The target was a D-Ala-D-Ala carboxypeptidase family metallohydrolase from Acetobacterium.

Target sequence: MYLKLIQEALEKAGYSPGAIDGIDGPLTQNAIKTFQTDHGLEPDGLVGPLTHTALFQNDIAAEPENPADMPLDDQQLTPHFNRQAFKCCCEGRYCNGFPAEMNPELLRRLENVHQVLDTPIIVTSGVRCPIRNEEVGGIPNSRHLVGAAVDCYAPDRSVHELAAAAEDQGLGVIIYENQGFCHLEI

Starting minibinder sequence: QLTEAERRINAIFDAAERGDAEEFRRLFRELAESVDRRHQLYRALRERGKDYLMDEYAPDSDFTKGFEGQ

Computed backbone of the complex, before any changes:
Amino acid sequence: MYLKLIQEALEKAGYSPGAIDGIDGPLTQNAIKTFQTDHGLEPDGLVGPLTHTALFQNDIAAEPENPADMPLDDQQLTPHFNRQAFKCCCEGRYCNGFPAEMNPELLRRLENVHQVLDTPIIVTSGVRCPIRNEEVGGIPNSRHLVGAAVDCYAPDRSVHELAAAAEDQGLGVIIYENQGFCHLEI
Amino acid sequence: QLTEAERRINAIFDAAERGDAEEFRRLFRELAESVDRRHQLYRALRERGKDYLMDEYAPDSDFTKGFEGQ
């Protein structure tokens, strides 16, 4: 489980988890259960899909449950990247497509990569729900879980050219050379 | 009017409908020469809920994990 990310989110939301150490101790359990209670969730101390969405979909401001939602449906997030490109690849099986929102700084840097390369960049995975993350063999603390990673390729560039441009933008990069794509994270 | 990529993807699904594993694998190998075409097939399988075809006809392939990183 991506417990350090959970602890960080709880702390930002005003629920002290104790040390942010990746250990599921009594303070972290209390913070999870208190968060769940305050958000109308079963206070079982387990971060399932509903608790995950409550922790990570919001931008920290306590969003009311009403649909004063932002215009994020088909909204163009940057000049070249539409929000739908980052939708969880579970195809609606486990989540509504956006269990978290894409990190704005990641999006800005990705747009800069596009401008430098001046060629299409195809997103293969953006935000990922916990069940999908396990399904595809993602690591427990995957940055995809919180919208802080993107997998992509540029059909007209090598993975090494894409990786170099991303590194110049300060992104963390893993090259999947045999598969032909890069993992980019912030 | 179907593009070449769309025709190739349709042919691989037609082979699966016939149970023609050898033709499926042959068409898959041709598609695998291009990362973009592999991704198009990956998306087509995922969108249709037919990822199981890779397990059935190309079990040595890590195809379903090929475009989603850590």

All structures and binding outcomes described here were computed, and none was measured experimentally.

## Variant 1

The substitutions E68F and Q70S altered the binder's C-terminal loop. E68 had formed salt bridges with target R128 and R132, hydrogen-bonded to S125 and lain against C89 and V136. Binder Q70 had rested on target I139, with backbone hydrogen bonds to S142 and Y176. The variant was predicted to bind far worse than the starting design, which remained the baseline. No reliable binding mode emerged. Phenylalanine cannot form salt bridges and serine offers little packing surface, so either change could have been responsible.

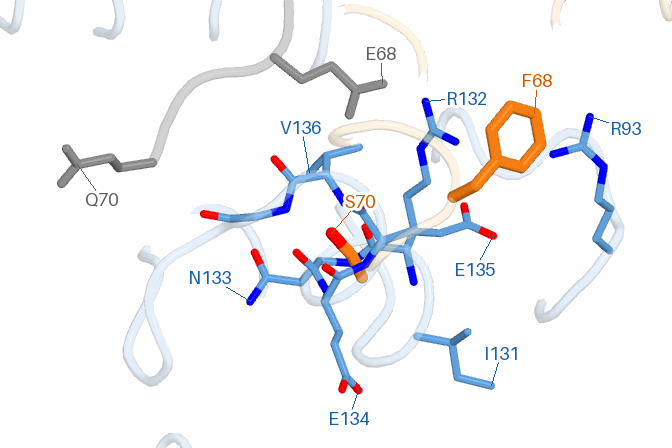
E68F and Q70S overlaid on the baseline pose near target R132 and V136, with old side chains gray, new ones orange and target residues blue. Here and below, any dashes link polar atoms that lie close in one sampled model; the description keeps to bonds found in a majority of the models.

## Variant 2

V35Q and R38Y changed the binder's third helix, where V35 had packed against target Y153 and G180, and R38 had hydrogen-bonded to the backbone of target Q179. The modelled interaction became much weaker, and the binder could not be placed with confidence. A polar amide may have suited the valine's site poorly, or tyrosine may have failed to replace the arginine's hydrogen bond.

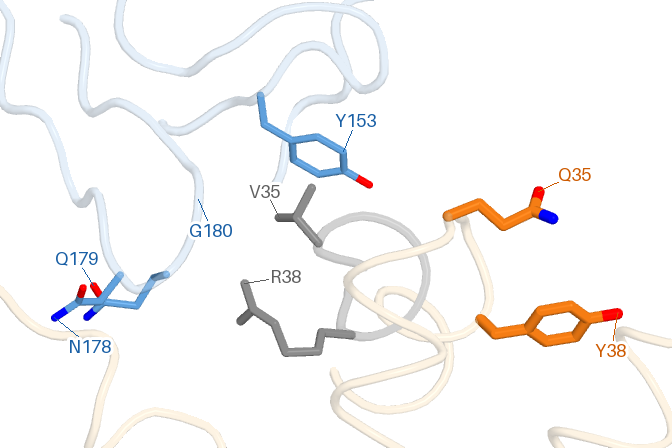
V35Q and R38Y on the baseline pose, beside target Y153, Q179 and G180.

## Variant 3

E68H and Q70T replaced the binder glutamate that paired with target R128 and R132 and the glutamine that lay on target I139. Together they were predicted to be strongly deleterious, leaving the interface undefined. Histidine can hydrogen-bond but lacks a negative charge, and threonine is shorter than glutamine, which suggested that polarity at these two positions was not enough.

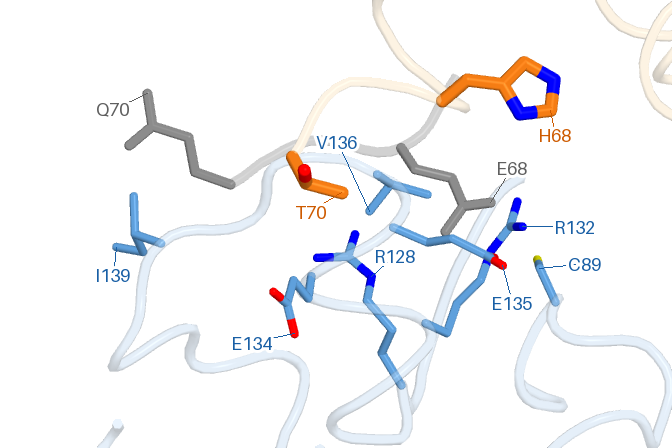
E68H and Q70T superposed on the baseline, with target R128, R132 and I139.

## Variant 4

V35G removed the binder side chain touching target Y153 and G180, while E68D shortened the one reaching target S125, R128 and R132. By the model, this variant was far less likely to bind, and its position was uncertain. Aspartate kept the charge but perhaps not the reach. Glycine, which sacrifices packing and tends to destabilize helices, was an equally plausible cause.

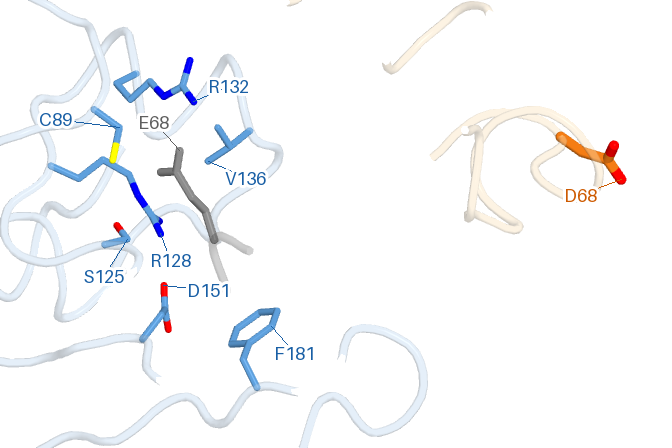
E68D on the baseline pose, among target S125, R128 and R132.

## Variant 5

R46Q was combined with F67H. Binder R46 had lain against target C89 and formed a salt bridge with E91. Binder F67 had packed against target T124 and F181, its backbone hydrogen-bonding to T124. Predicted binding was much worse, with no dependable complex to inspect. Loss of the positive charge, a smaller and more polar ring, or both probably contributed.

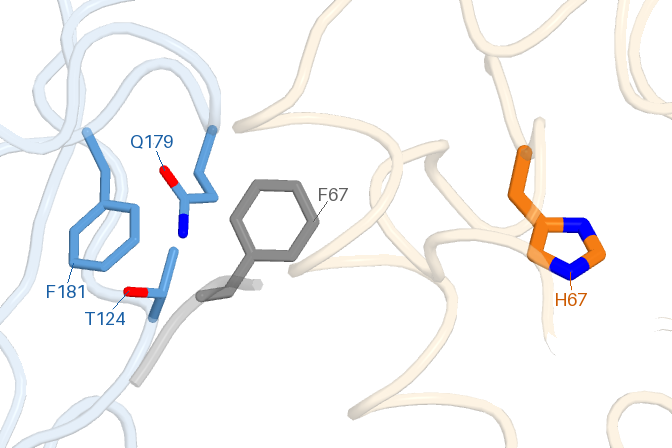
F67H overlaid on the baseline near target T124, Q179 and F181.

## Variant 6

R46F and F67Y revisited the binder arginine paired with target E91 and the ring beside target T124 and F181. The modelled interaction weakened sharply, and the new contacts could not be trusted. Phenylalanine could not have preserved the salt bridge. Tyrosine was the more conservative change, but a cost from its added hydroxyl could not be excluded.

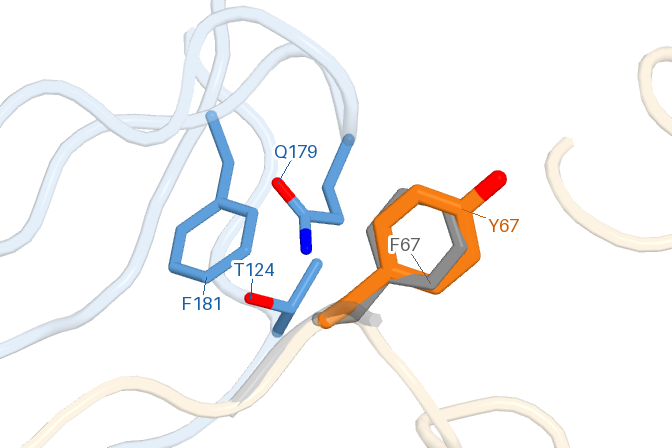
F67Y with target T124, Q179 and F181.

## Variant 7

This variant carried H39M and G66M. Binder H39 had contacted target T124 and Y153, hydrogen-bonding to the latter, whereas binder G66 had only grazed target Q179 and F181. The pair was predicted to be highly deleterious and gave no clear docking arrangement. Methionine probably could not reproduce the histidine's hydrogen bond, and replacing glycine may have crowded or restricted the loop.

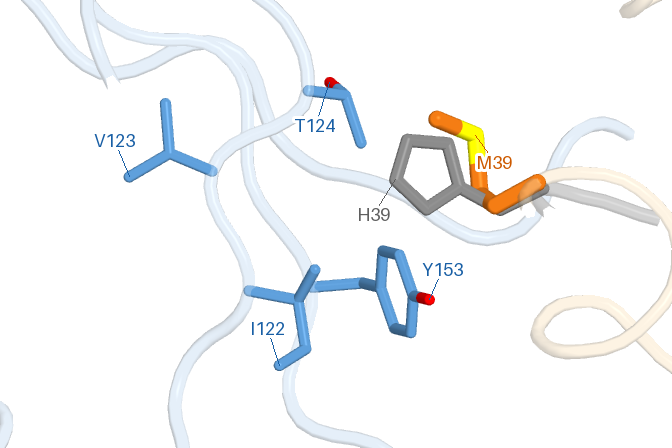
H39M on the baseline pose, next to target T124 and Y153.

## Variant 8

V35I enlarged the binder residue lying against target Y153 and G180, and D51H replaced a fourth-helix residue with no persistent target contact. The variant was predicted to bind worse and was not retained. I35 kept the valine's partners, H51 made no lasting contact, and binder Y42 lost its hydrogen bond to target R132. These differences did not clearly explain the decline, although extra bulk at position 35 or the loss of negative charge at 51 may have mattered.

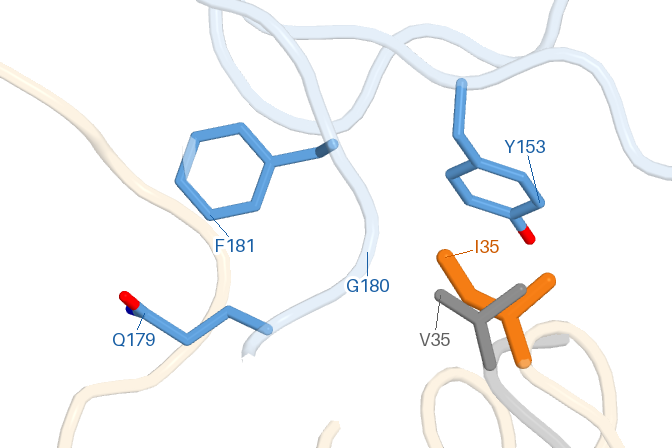
V35I beside target Y153, G180 and F181.

## Variant 9

E68W and Q70Y introduced large aromatic residues where the binder had engaged target R128 and R132 and packed against I139. The model rated binding as much less likely and did not settle on a credible pose. As with the earlier pairs at these positions, the missing carboxylate was a likely factor, but its effect could not be separated from that of replacing Q70.

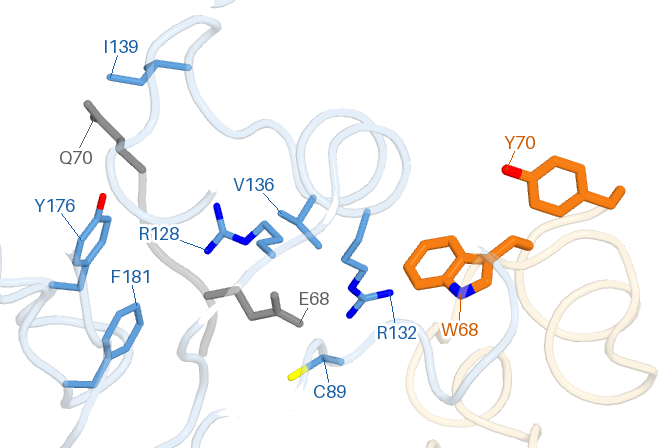
E68W and Q70Y superposed on the baseline, near target R128, R132, I139 and Y176.

## Variant 10

F28A, in the binder's second helix, was paired with T64P, in its terminal loop. Neither original residue had consistently touched the target. The modelled interaction became stronger, and both substitutions entered the baseline. P64 packed against target N178 and Q179, while A28 made no stable contact. Further along the loop, binder Q70 gained a backbone-to-backbone hydrogen bond with target I139. Proline restricts backbone rotation and may have held the loop in a favorable shape while adding packing, although an indirect contribution from F28A remained possible.

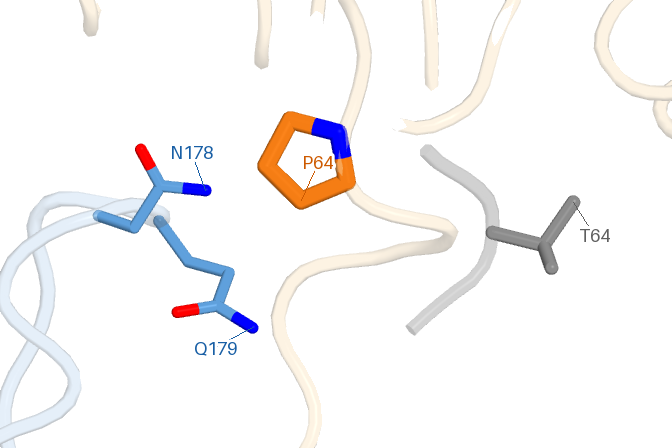
T64P beside target N178 and Q179, with the previous binder overlaid on the new pose.

## Variant 11

D51E and Q70I were made in the updated baseline. Binder D51 had no regular partner on the target, whereas Q70 lay against target I139 and I174 and hydrogen-bonded through its backbone to I139, S142 and Y176. The variant was predicted to bind far worse, and its contacts could not be assigned. Isoleucine branches close to the backbone and may have disturbed the terminal residue's hydrogen bonds.

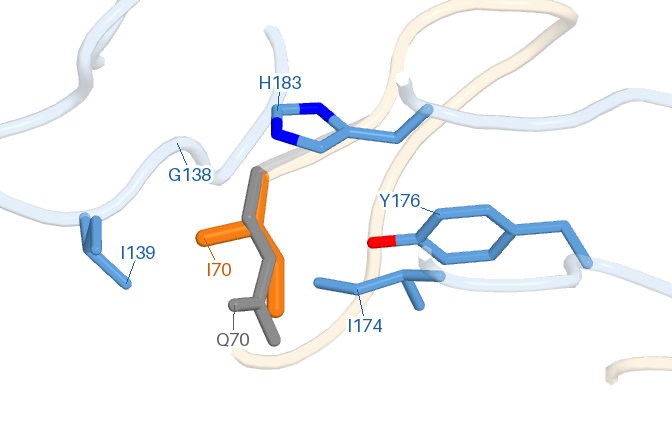
Q70I among target I139, I174 and Y176.

## Variant 12

D36E lengthened the binder aspartate that touched and hydrogen-bonded to target Y153, and Q70I again replaced the glutamine beside target I139 and I174. A much weaker modelled interaction resulted, without a trustworthy orientation. Besides any cost from isoleucine, the extra methylene at position 36 may have moved the carboxylate out of hydrogen-bonding alignment.

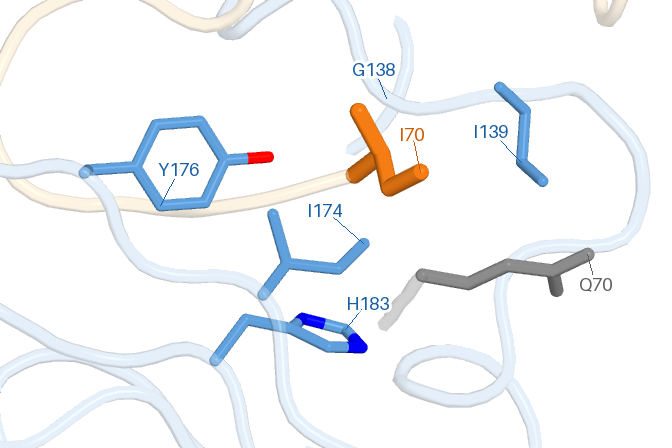
Q70I with target G138, I139, I174 and H183.

## Variant 13

Here A58M accompanied Q70I. Binder A58 occupied a loop and had no sustained target contact, unlike Q70 with its packing against target I139 and I174. The combination was predicted to be severely deleterious, and the binder's placement was unresolved. Recurrence of this outcome with different partners pointed toward Q70I, though methionine could have affected the binder's own fold.

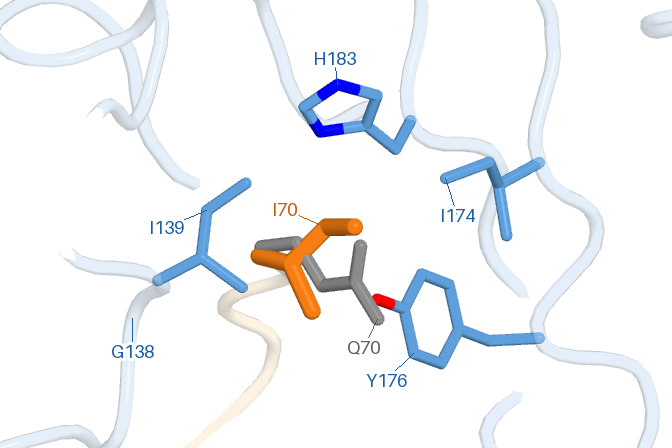
Q70I near target I139, Y176 and H183.

## Variant 14

R37A trimmed a third-helix residue that had not reliably contacted the target, and Q70I changed the binder terminus held by target I139, S142 and Y176. Binding was again far less likely according to the model, which offered no convincing complex. Q70I was never tested alone, but it was the simplest shared explanation. Hydrophobic neighbors on the target evidently did not guarantee that a hydrophobic replacement would fit.

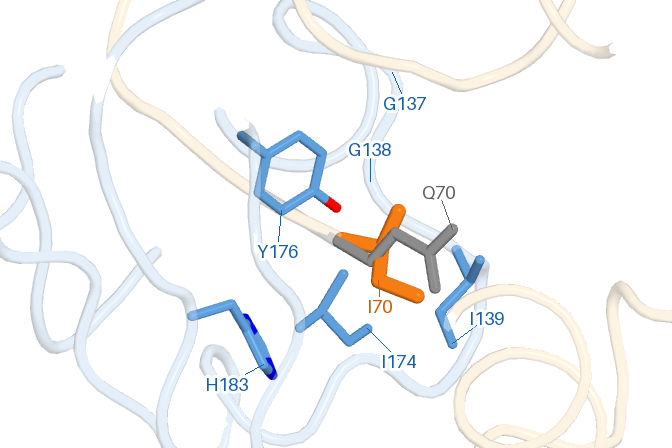
Q70I alongside target G137, G138, I139 and Y176.

## Variant 15

D36E and R46G altered two polar contacts of the binder's third helix, the hydrogen bond from D36 to target Y153 and the salt bridge from R46 to target E91. Predicted binding fell steeply, and no interface could be described with confidence. Glycine removed the charged side chain and may have loosened the helix, while glutamate may have been too long for its site.

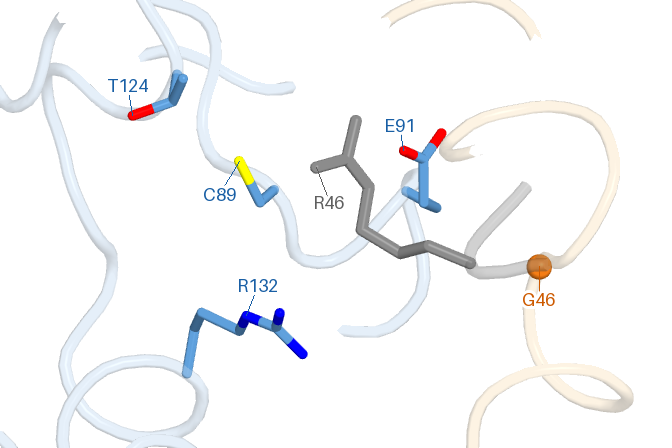
R46G on the baseline pose, near target C89 and E91.

## Variant 16

D36E was next paired with Y42Q. Binder D36 had hydrogen-bonded to target Y153, and binder Y42 to target R132. This variant was predicted to bind much worse, with its geometry left in doubt. Every variant containing D36E had fared poorly, consistent with a preference for the shorter acid, but each had also altered another contacting residue.

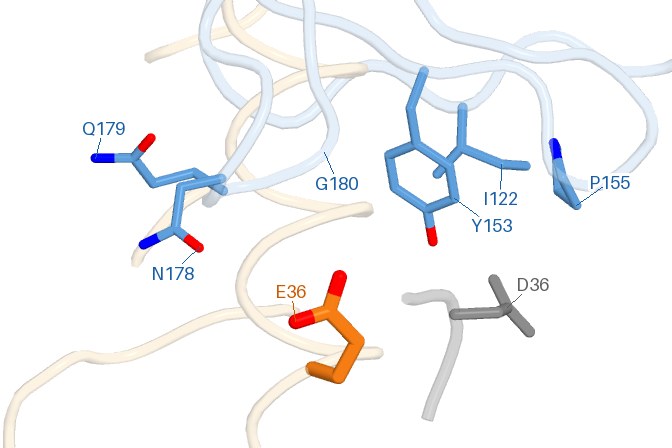
D36E overlaid on the baseline, with target I122, Y153 and P155.

## Variant 17

R46V replaced the binder's partner for target E91, and G69R added a side chain where the binder backbone had hydrogen-bonded to target R128 and D151. The modelled interaction was far weaker and lacked a well-defined pose. As in every substitution of R46, the positive charge was lost. Arginine at position 69 may also have crowded the site or been repelled by target R128.

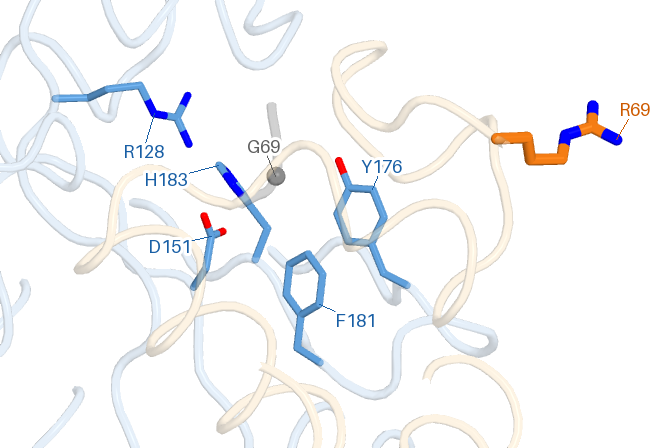
G69R superposed on the baseline, among target R128, D151 and H183.

## Variant 18

D51E and M54I changed two residues of the binder's fourth helix, neither of which had maintained contact with the target. The pair was predicted to be strongly beneficial and was carried forward. E51 formed salt bridges with target R93 and R132, while I54 had no consistent target partner. Glutamate's extra methylene probably brought its charge within reach of the arginines, although M54I may have helped indirectly. Binder Y42 lost its hydrogen bond to target R132, suggesting that this bond was dispensable here. The result also supported Q70I as the likelier liability in variant 11, which had shared D51E.

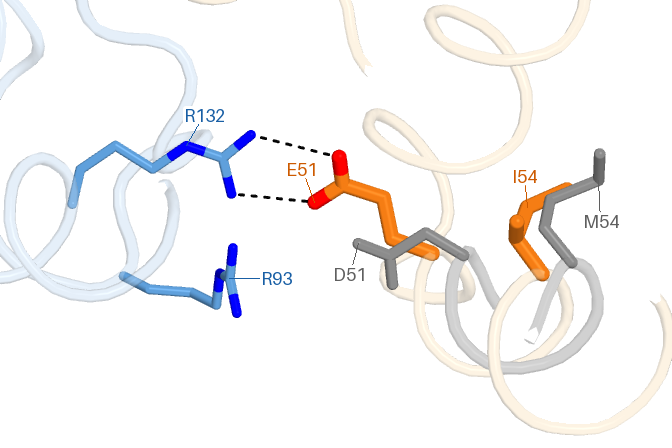
D51E and M54I with target R93 and R132.

## Final design and interface preferences

Variant 18 was the best design overall. It carried F28A, D51E, M54I and T64P, had a confidently modelled interface, and was predicted to bind far better than the starting design.

Final sequence: QLTEAERRINAIFDAAERGDAEEFRRLARELAESVDRRHQLYRALRERGKEYLIDEYAPDSDFPKGFEGQ

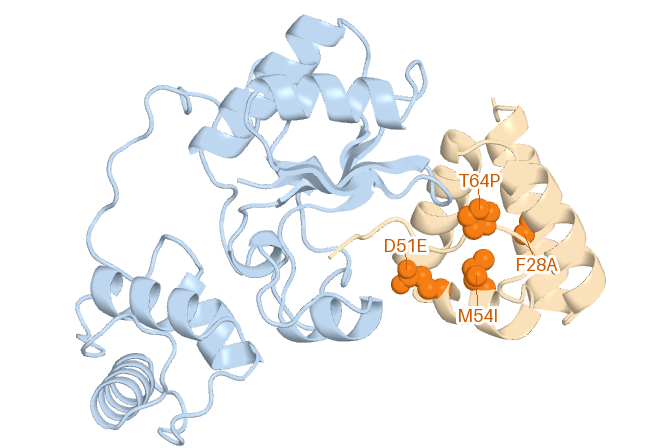
The final complex, with the target pale blue, the binder pale orange and side chains that differ from the start as orange spheres.

The predictions favored a binder whose terminal loop carried much of the interface. That meant glutamate at position 68 for target S125, R128 and R132, phenylalanine at 67 against target T124 and Y153, and glycine at 69 and glutamine at 70, whose backbones bonded to target R128, D151, I139, S142 and Y176. On the third helix, they favored a compact hydrophobic V35 and hydrogen-bonding D36 and H39 around target Y153, with arginines at 38 and 46 for target Q179 and E91, respectively.

Predicted gains came when these residues were preserved and previously unengaged positions acquired contacts: a rigid proline at 64 against target N178 and Q179, and a longer acid at 51 reaching target R93 and R132. The models argued against replacing binder E68 or Q70, removing the charge at 46, lengthening D36 or adding bulk at the loop glycines. Because substitutions were always made in pairs, these preferences for individual positions remained inferences.